A tryptophan sits on one of our target's helices, with a methionine and a histidine about a turn away and proline-rich loops nearby. This is our site, on the glutathione S-transferase-like protein LUC7 from Fusarium sp.

Here is the target: MAPFGRLYSFMPNGRVFKILAAATLNGLEIEITPYQHMVDNKTPEFRAKFPAGKVPAFEGADGLLLPESDAIAQYLAQSGPYSEQLLGRDAATSAKIRQWISFFDGEVYPHMLDLVIWRVGIAPFDQSTETKALARLEFALDVLEKHLDGRKWLVGDELTLADLTGASSLLWAFMHIIDASERKRFPSVVAWYLRTIETEEVKEVFGPPNLIDVKRVHE

And here is our starting minibinder, 65 residues long: NLILKIIKMLVDMFLKKIDDGDFDDDDDDDFLNKLRFMFTSYWNNYKDNPEFKKLYDQVKDYLFR

This is the structural model for those sequences.
Amino acid sequence: MAPFGRLYSFMPNGRVFKILAAATLNGLEIEITPYQHMVDNKTPEFRAKFPAGKVPAFEGADGLLLPESDAIAQYLAQSGPYSEQLLGRDAATSAKIRQWISFFDGEVYPHMLDLVIWRVGIAPFDQSTETKALARLEFALDVLEKHLDGRKWLVGDELTLADLTGASSLLWAFMHIIDASERKRFPSVVAWYLRTIETEEVKEVFGPPNLIDVKRVHE
Amino acid sequence: NLILKIIKMLVDMFLKKIDDGDFDDDDDDDFLNKLRFMFTSYWNNYKDNPEFKKLYDQVKDYLFR
């Protein structure tokens, strides 16, 4: 059976997990093509398809060419039987789902990256960056904790693309930053995160839970 | 398993560049950074997995030089 489409991306890319989770829920097979960043995105062939030269980028079996990770995730969510669940059954619900997606992209993911990249050896430590990113991440976690009090999912009574995006944005934060001490402060976020990534249809995308006990601290 | 597929893809691409003589420290430092990221991030999940350890053993001398 031919795949639904092909995804171009360097790996690992934290923006890809939500895409593959949405595809998996809808039973869509996505081929992840071997890709060398700063080589393959510079070819005339790639730039003819994706003029911005950025990844992730999607090429559908029907010829659709679609850049931007949230657009790709939305398209895959819309392309199968879980469409109304993942994207909302009315305008107000869809708006709330989109609101949380924007929140994760703006208020969570960038601060998560700033905290993670020196811990895993990709960038040097910077104290000013660490202090700001940790404060911003903890503020975002507090917003989530208050919202999730008494709620199973971010929007309504079912898992949506908001939850998949949130889990994708926090995956490496839980592995490196949100340690045992932090998790005591945010029990509803922890419960929601684990519920999301352990959802039967998507757990192979996110992998088994890995919650750091004590985060690395720069001396 | 997606995580192991990603790691295998990165290892295979990196080793092919070494075998072909195409590895350039300036252009290919990104491969090493991605491998370091994956092995560091997923060590606790997969450190006892034979495939993961085999992949690690193939590249460990490059990761920590």
């Amino acid at each position: 059976m031919a795949p639904f489409g092909r995804l171009y991306s360097f790996m690992p890319n934290g923006r890809v997990f939500k895409i593959l989770a949405a595809a998996t829920l809808n039973g869509l097979e996505i081929e992840i093509t071997p890709y060398q960043h700063m080589v393959d995105n510079k070819t005339p062939e790639f730039r003819a398809k994706f003029p911005a030269g950025k990844v992730p980028a999607f090429e559908g079996a029907d010829g659709l060419l679609l850049p931007e990770s949230d657009a790709i995730a939305q398209y895959l969510a819309q392309s199968g039987p879980y469409s109304e669940q993942l994207l909302g059954r009315d305008a107000a619900t869809s708006a709330k789902i989109r609101q949380w997606i924007s929140f994760f992209d703006g208020e969570v993911y960038p601060h998560m990256l700033d905290l993670v990249i020196w811990r895993v050896g990709i960038a040097p430590f910077d104290q000013s960056t660490e202090t700001k990113a940790l404060a911003r991440l903890e503020f975002a976690l507090d917003v989530l904790e208050k919202h999730l009090d008494g709620r199973k999912w971010l929007v309504g009574d079912e898992l949506t693309l908001a939850d998949l995006t949130g889990a994708s944005s926090l995956l490496w934060a839980f592995m490196h930053i949100i340690d045992a001490s932090e998790r005591k402060r945010f029990p509803s976020v922890v419960a929601w995160y684990l519920r999301t990534i352990e959802t039967e249809e998507v757990k192979e995308v996110f992998g088994p839970p890995n919650l750091i006990d004590v985060k690395r601290v720069h001396e | 398993n997606l995580i192991l597929k990603i790691i295998k893809m990165l290892v295979d691409m990196f080793l092919k560049k070494i075998d072909d003589g195409d590895f350039d420290d300036d252009d290919d430092d990104d491969f090493l950074n991605k491998l370091r990221f994956m092995f560091t991030s997923y060590w606790n999940n997969y450190k006892d997995n034979p495939e993961f350890k085999k992949l690690y053993d193939q590249v460990k001398d490059y990761l920590f030089r």

Every structure and binding outcome we discuss is computed rather than measured. Each variant is compared with the baseline, our best design so far. We begin without a reliable placement of the binder on the target.

## Phe31 to His

The predicted affinity of the Phe31 to His variant comes out about even with the baseline. A more polar ring on the binder's second helix leaves the placement uncertain, so we keep Phe31.

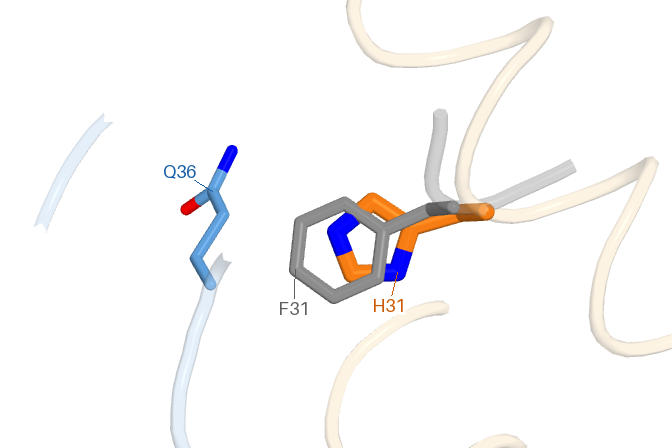
Phe31 to His with target Gln36; in close-ups, the old side chain is gray, the new one orange and target residues blue. Only one of the repeated predictions is pictured each time, with dashes for its possible hydrogen bonds; the text counts only contacts that most of the models share.

## Leu10 to Phe, Lys17 to Gln

In terms of predicted binding, Leu10 to Phe with Lys17 to Gln is neither a gain nor a loss. The first helix adds a ring and sheds a charge, but we still have no trustworthy contacts to interpret. Neither mutation stays.

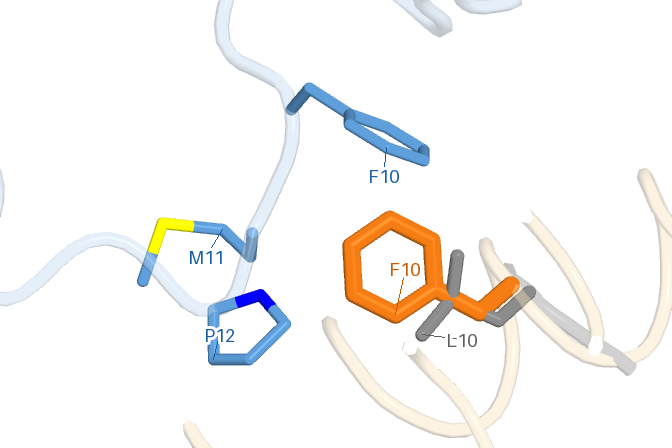
Leu10 to Phe, with target Phe10, Met11 and Pro12.

## Asp30 to Phe

In the Asp30 to Phe variant, modelled binding is slightly stronger than in the baseline. The binder now has a credible placement, with Phe30, on its second helix, against target Phe10 and His37. A ring plausibly suits these aromatic neighbours better than a carboxylate does. We keep it.

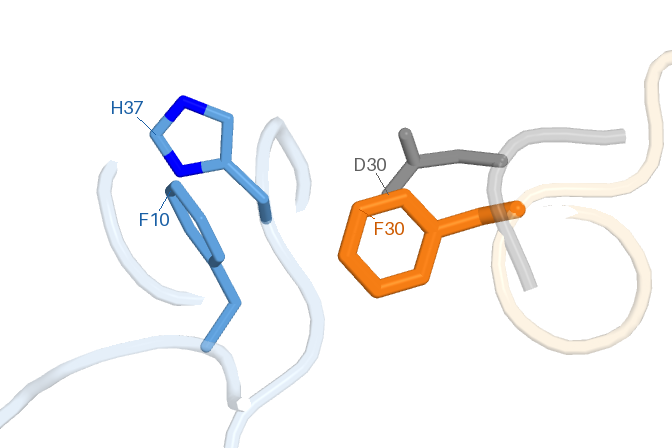
Asp30 to Phe, with target Phe10 and His37.

## Met13 to Asp

Our model estimates that Met13 to Asp slightly diminishes binding. The methionine, on the first helix, rests against target Pro34; with aspartate, the placement becomes uncertain again. A short, charged side chain probably makes a poor partner for proline's nonpolar ring. Met13 stays.

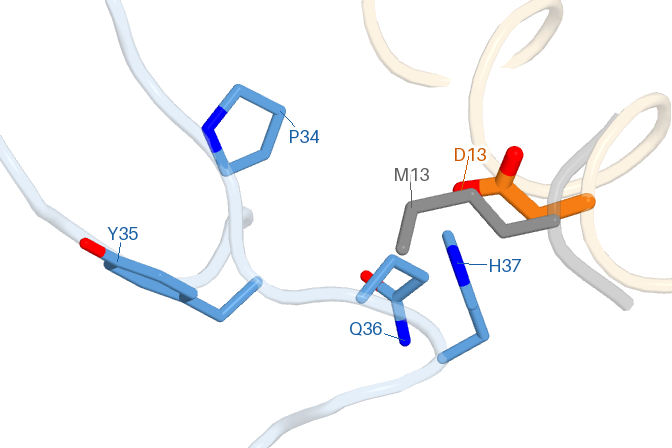
Met13 to Asp, with target Pro34, Tyr35, Gln36 and His37.

## Phe37 to Trp

Phe37 to Trp versus the baseline: in predicted binding, advantage to the variant. From the second helix, phenylalanine meets target Pro12, Val120, Ile122 and Trp172. Tryptophan retains those and reaches Val116 and Ile117, suggesting that its larger ring fills this hydrophobic pocket better. Although binder Leu2 loses packing elsewhere, we carry Trp37 forward.

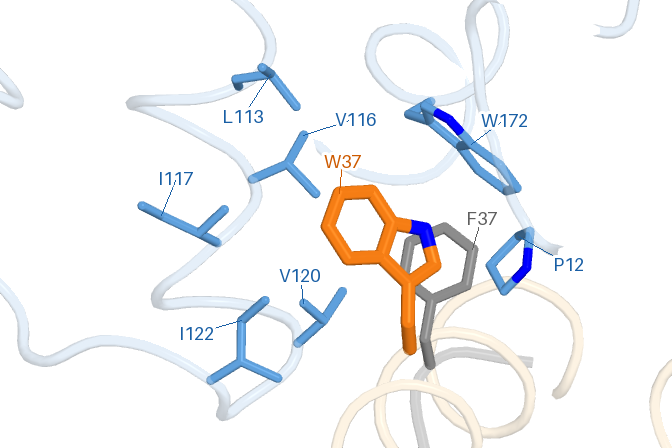
Phe37 to Trp, with target Pro12, Val116, Ile117, Val120, Ile122 and Trp172.

## Leu2 to Phe

Were the binder to take on Leu2 to Phe, we would expect a slight loss of binding. Leucine, at the start of the first helix, only grazes target Leu20, Glu204 and Val205, while phenylalanine presses against Met11, Phe17, Leu20, Ile32 and Val205. But binder Asn45 loses its hydrogen bond to target Asn210, so the local gain may carry a distant cost. We keep the baseline.

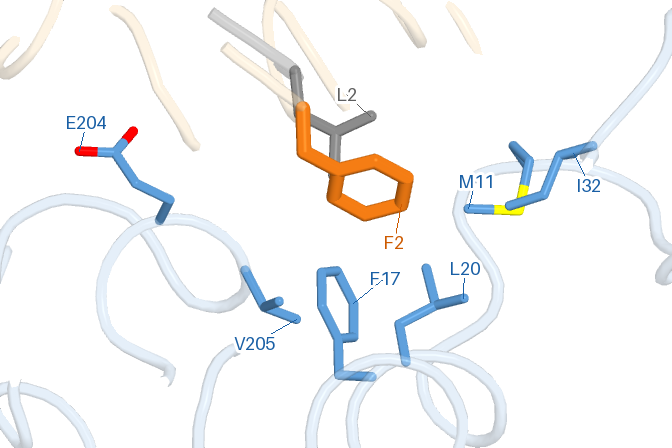
Leu2 to Phe, with target Met11, Phe17, Leu20, Ile32 and Val205.

## Tyr42 to Leu

The computed affinity of the Tyr42 to Leu variant probably comes out behind the baseline. Tyrosine, on the second helix, lies against target Trp172 and Met175; leucine holds only Met175. The missing aromatic contact may matter, though binder Asn45 again loses its hydrogen bond to target Asn210. Tyr42 stays.

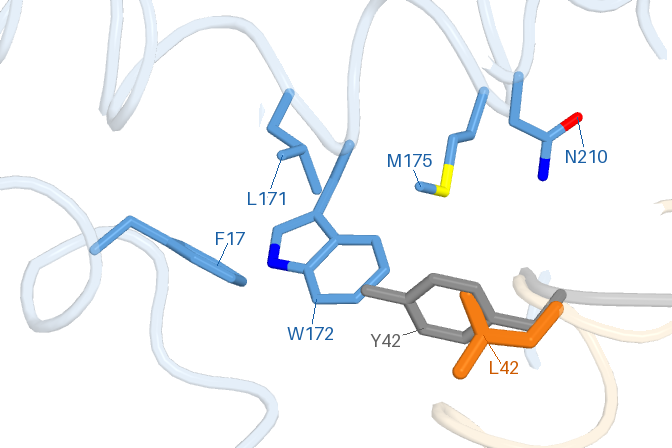
Tyr42 to Leu, with target Trp172, Met175 and Asn210.

## Leu10 to Trp

For predicted binding, Leu10 to Trp is a step backward. This first-helix leucine just brushes target Met11. Tryptophan covers Ser9, Phe10, Met11, Pro34 and Tyr35, and hydrogen-bonds to the backbone of target Phe10. Yet binder Ile6, Met38 and Thr40 lose contacts, even as Leu2 and Ile3 gain some. The bulky ring may shift the binder's seating, and we keep leucine.

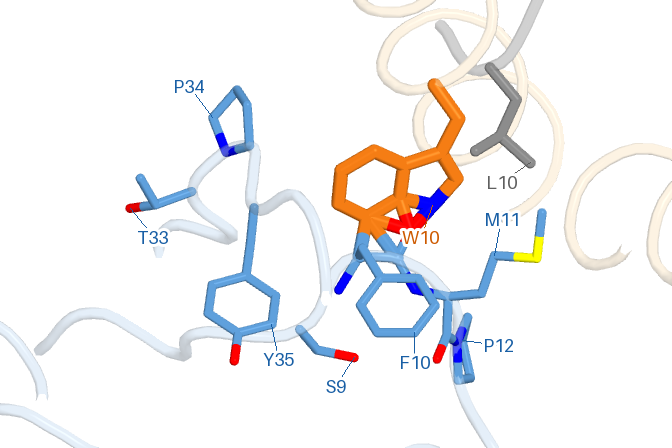
Leu10 to Trp, with target Ser9, Phe10, Met11, Pro34 and Tyr35.

## Asn45 to Val

In the Asn45 to Val variant, the predicted hold on the target is stronger. Asparagine, on the second helix, hydrogen-bonds to target Asn210 and the backbone of Pro209. Valine gives up those bonds, stays against Asn210 and adds Pro208. Exposed hydrogen bonds compete with water, so nonpolar contact with proline may be worth more here. Val45 joins the baseline.

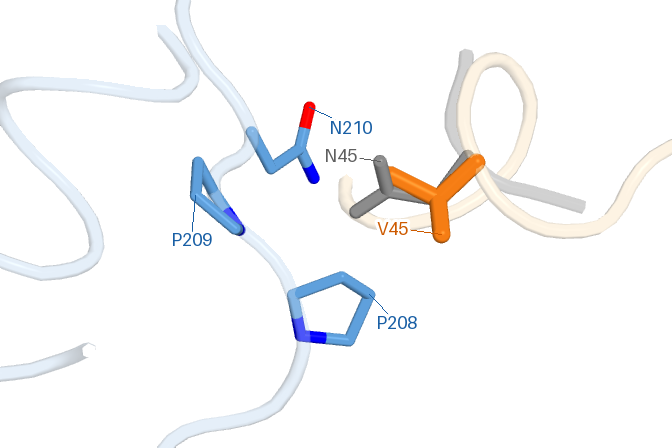
Asn45 to Val, with target Pro208, Pro209 and Asn210.

## Ser41 to His

Ser41 to His against the baseline is roughly a tie in modelled binding. Serine, on the second helix, touches target Trp172 and hydrogen-bonds to His176. Histidine instead leans on Met175 and His176, keeping the backbone hydrogen bond to Asn210. Gains at the binder's amino terminus may offset losses along its second helix. We retain serine.

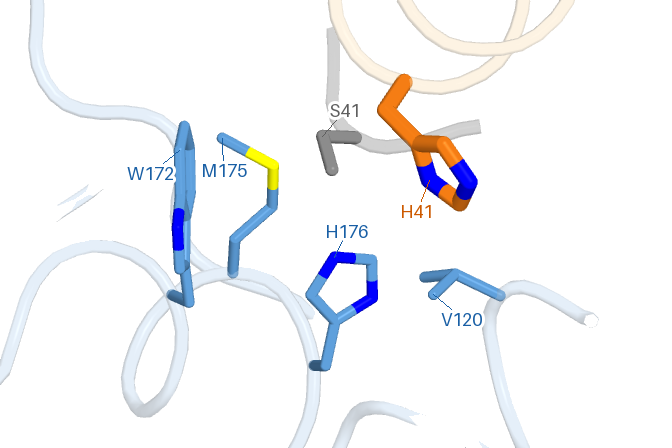
Ser41 to His, with target Trp172, Met175 and His176.

## Leu2 to Ile

Our model estimates that Leu2 to Ile weakens binding. In the current baseline, leucine contacts target Leu20 and Val205, whereas isoleucine reaches only Val205. Branching nearer the backbone may fit this patch less well, so we discard the mutation.

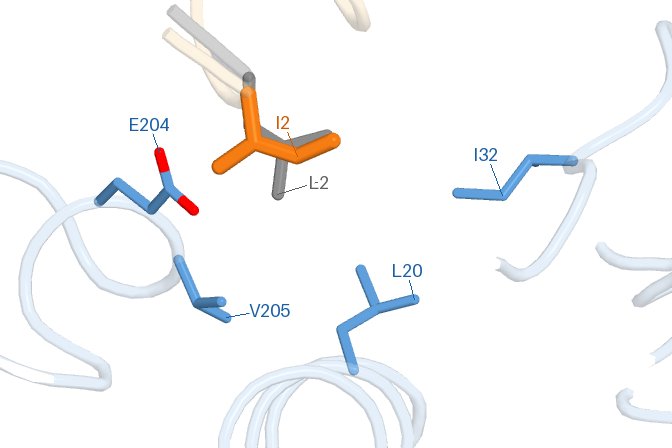
Leu2 to Ile, with target Leu20 and Val205.

## Leu2 to Met, Met13 to Leu

Leu2 to Met plus Met13 to Leu, versus the baseline: about level in predicted binding. Both positions loosen. Met2 merely skims target Glu204 and Val205, and Leu13 trades Pro34 and Tyr35 for glancing contact with Phe10 and Gln36. New contacts from binder Met9 and Thr40 may compensate. The baseline stands.

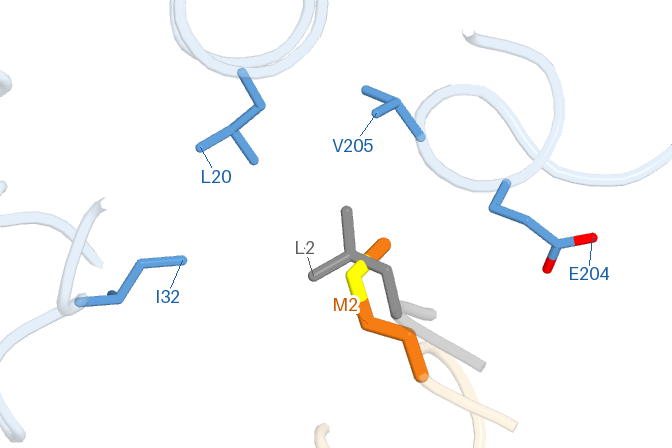
Leu2 to Met, with target Leu20, Glu204 and Val205.

## Met9 to Phe

Were we to mutate Met9 to Phe, we would expect essentially no change in binding. On the first helix, the ring settles against target Pro34, which methionine hardly reaches. But binder Met13 loses that same proline, and Lys34 also loses contacts, so this looks like an even exchange. Met9 stays.

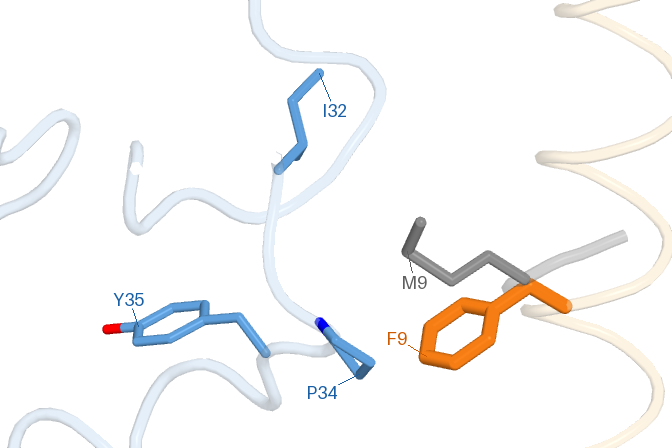
Met9 to Phe, with target Ile32, Pro34 and Tyr35.

## Leu2 to Met, Ile6 to Gln

With Leu2 to Met and Ile6 to Gln together, predicted affinity comes out ahead of the baseline. Met2 keeps leucine's contacts with target Leu20 and Val205 and adds Met11 and Phe17. One turn along, Gln6 lies against target Met11, as isoleucine does. Methionine's flexibility may help, but it also appears in the earlier tie, and Gln6 is never tested alone, so we cannot credit either separately. We keep both.

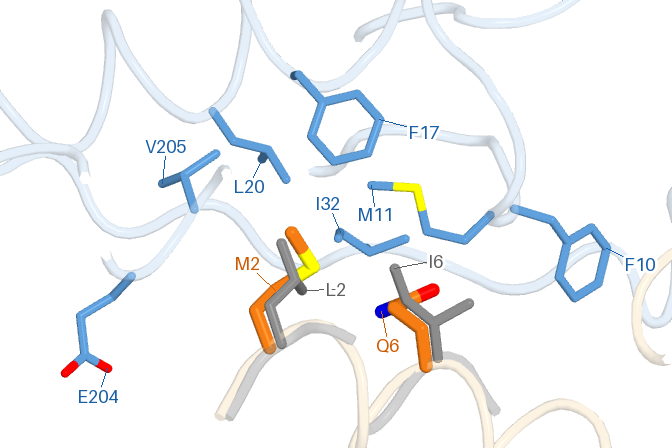
Leu2 to Met and Ile6 to Gln, with target Met11, Phe17, Leu20 and Val205.

## Trp37 to Phe

In terms of computed binding, Trp37 to Phe is a step back from the baseline. The smaller ring retains target Pro12, Val120 and Trp172 but loses Leu113, Val116, Ile117 and Ile122. This reversal supports our inference that filling the pocket matters. Trp37 stays.

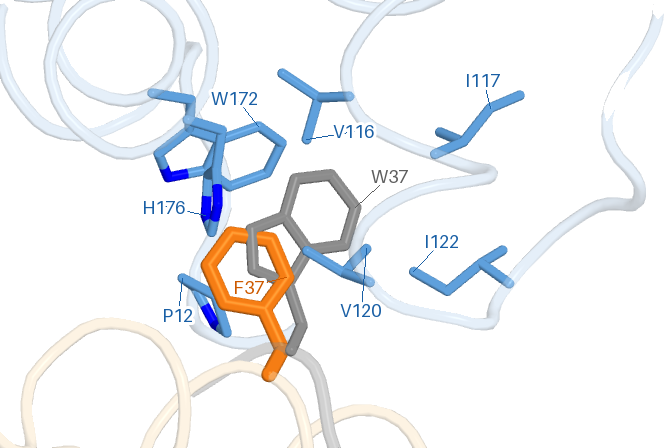
Trp37 to Phe, with target Pro12, Val116, Ile117, Val120, Ile122 and Trp172.

## What this target wants

Our best design carries Leu2 to Met, Ile6 to Gln, Asp30 to Phe, Phe37 to Trp and Asn45 to Val. It is predicted to bind far better than the start, with moderate confidence in its interface.

Here is its sequence: NMILKQIKMLVDMFLKKIDDGDFDDDDDDFFLNKLRWMFTSYWNVYKDNPEFKKLYDQVKDYLFR

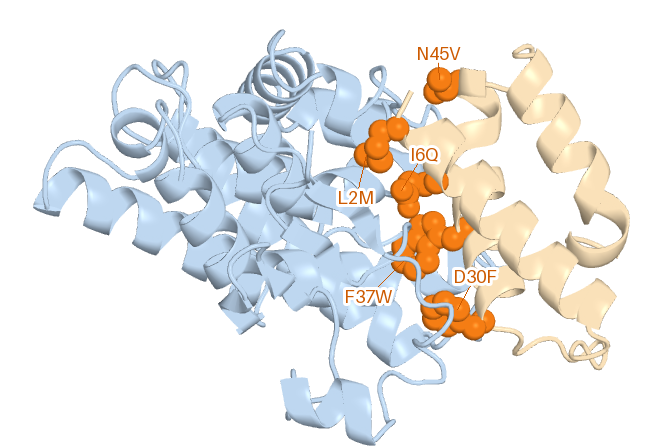
The final complex, with the target pale blue, the binder pale orange and mutated side chains as orange spheres.

So what do the predictions favor? Chiefly, a hydrophobic face built around binder Trp37, in the pocket lined by target Val116, Ile117 and Trp172. Along the same helix, they favor phenylalanine at 30 against target Phe10, valine at 45 against Pro208, and probably an aromatic ring at 42 beside Trp172. On the first helix, they favor Met2 paired with Gln6, and a nonpolar side chain at 13.

They disfavor aspartate at 13, tryptophan at 10, phenylalanine or isoleucine at 2, and a smaller ring at 37. And whenever you enlarge a side chain, look across the whole interface, because new contacts in one place can come with losses in another.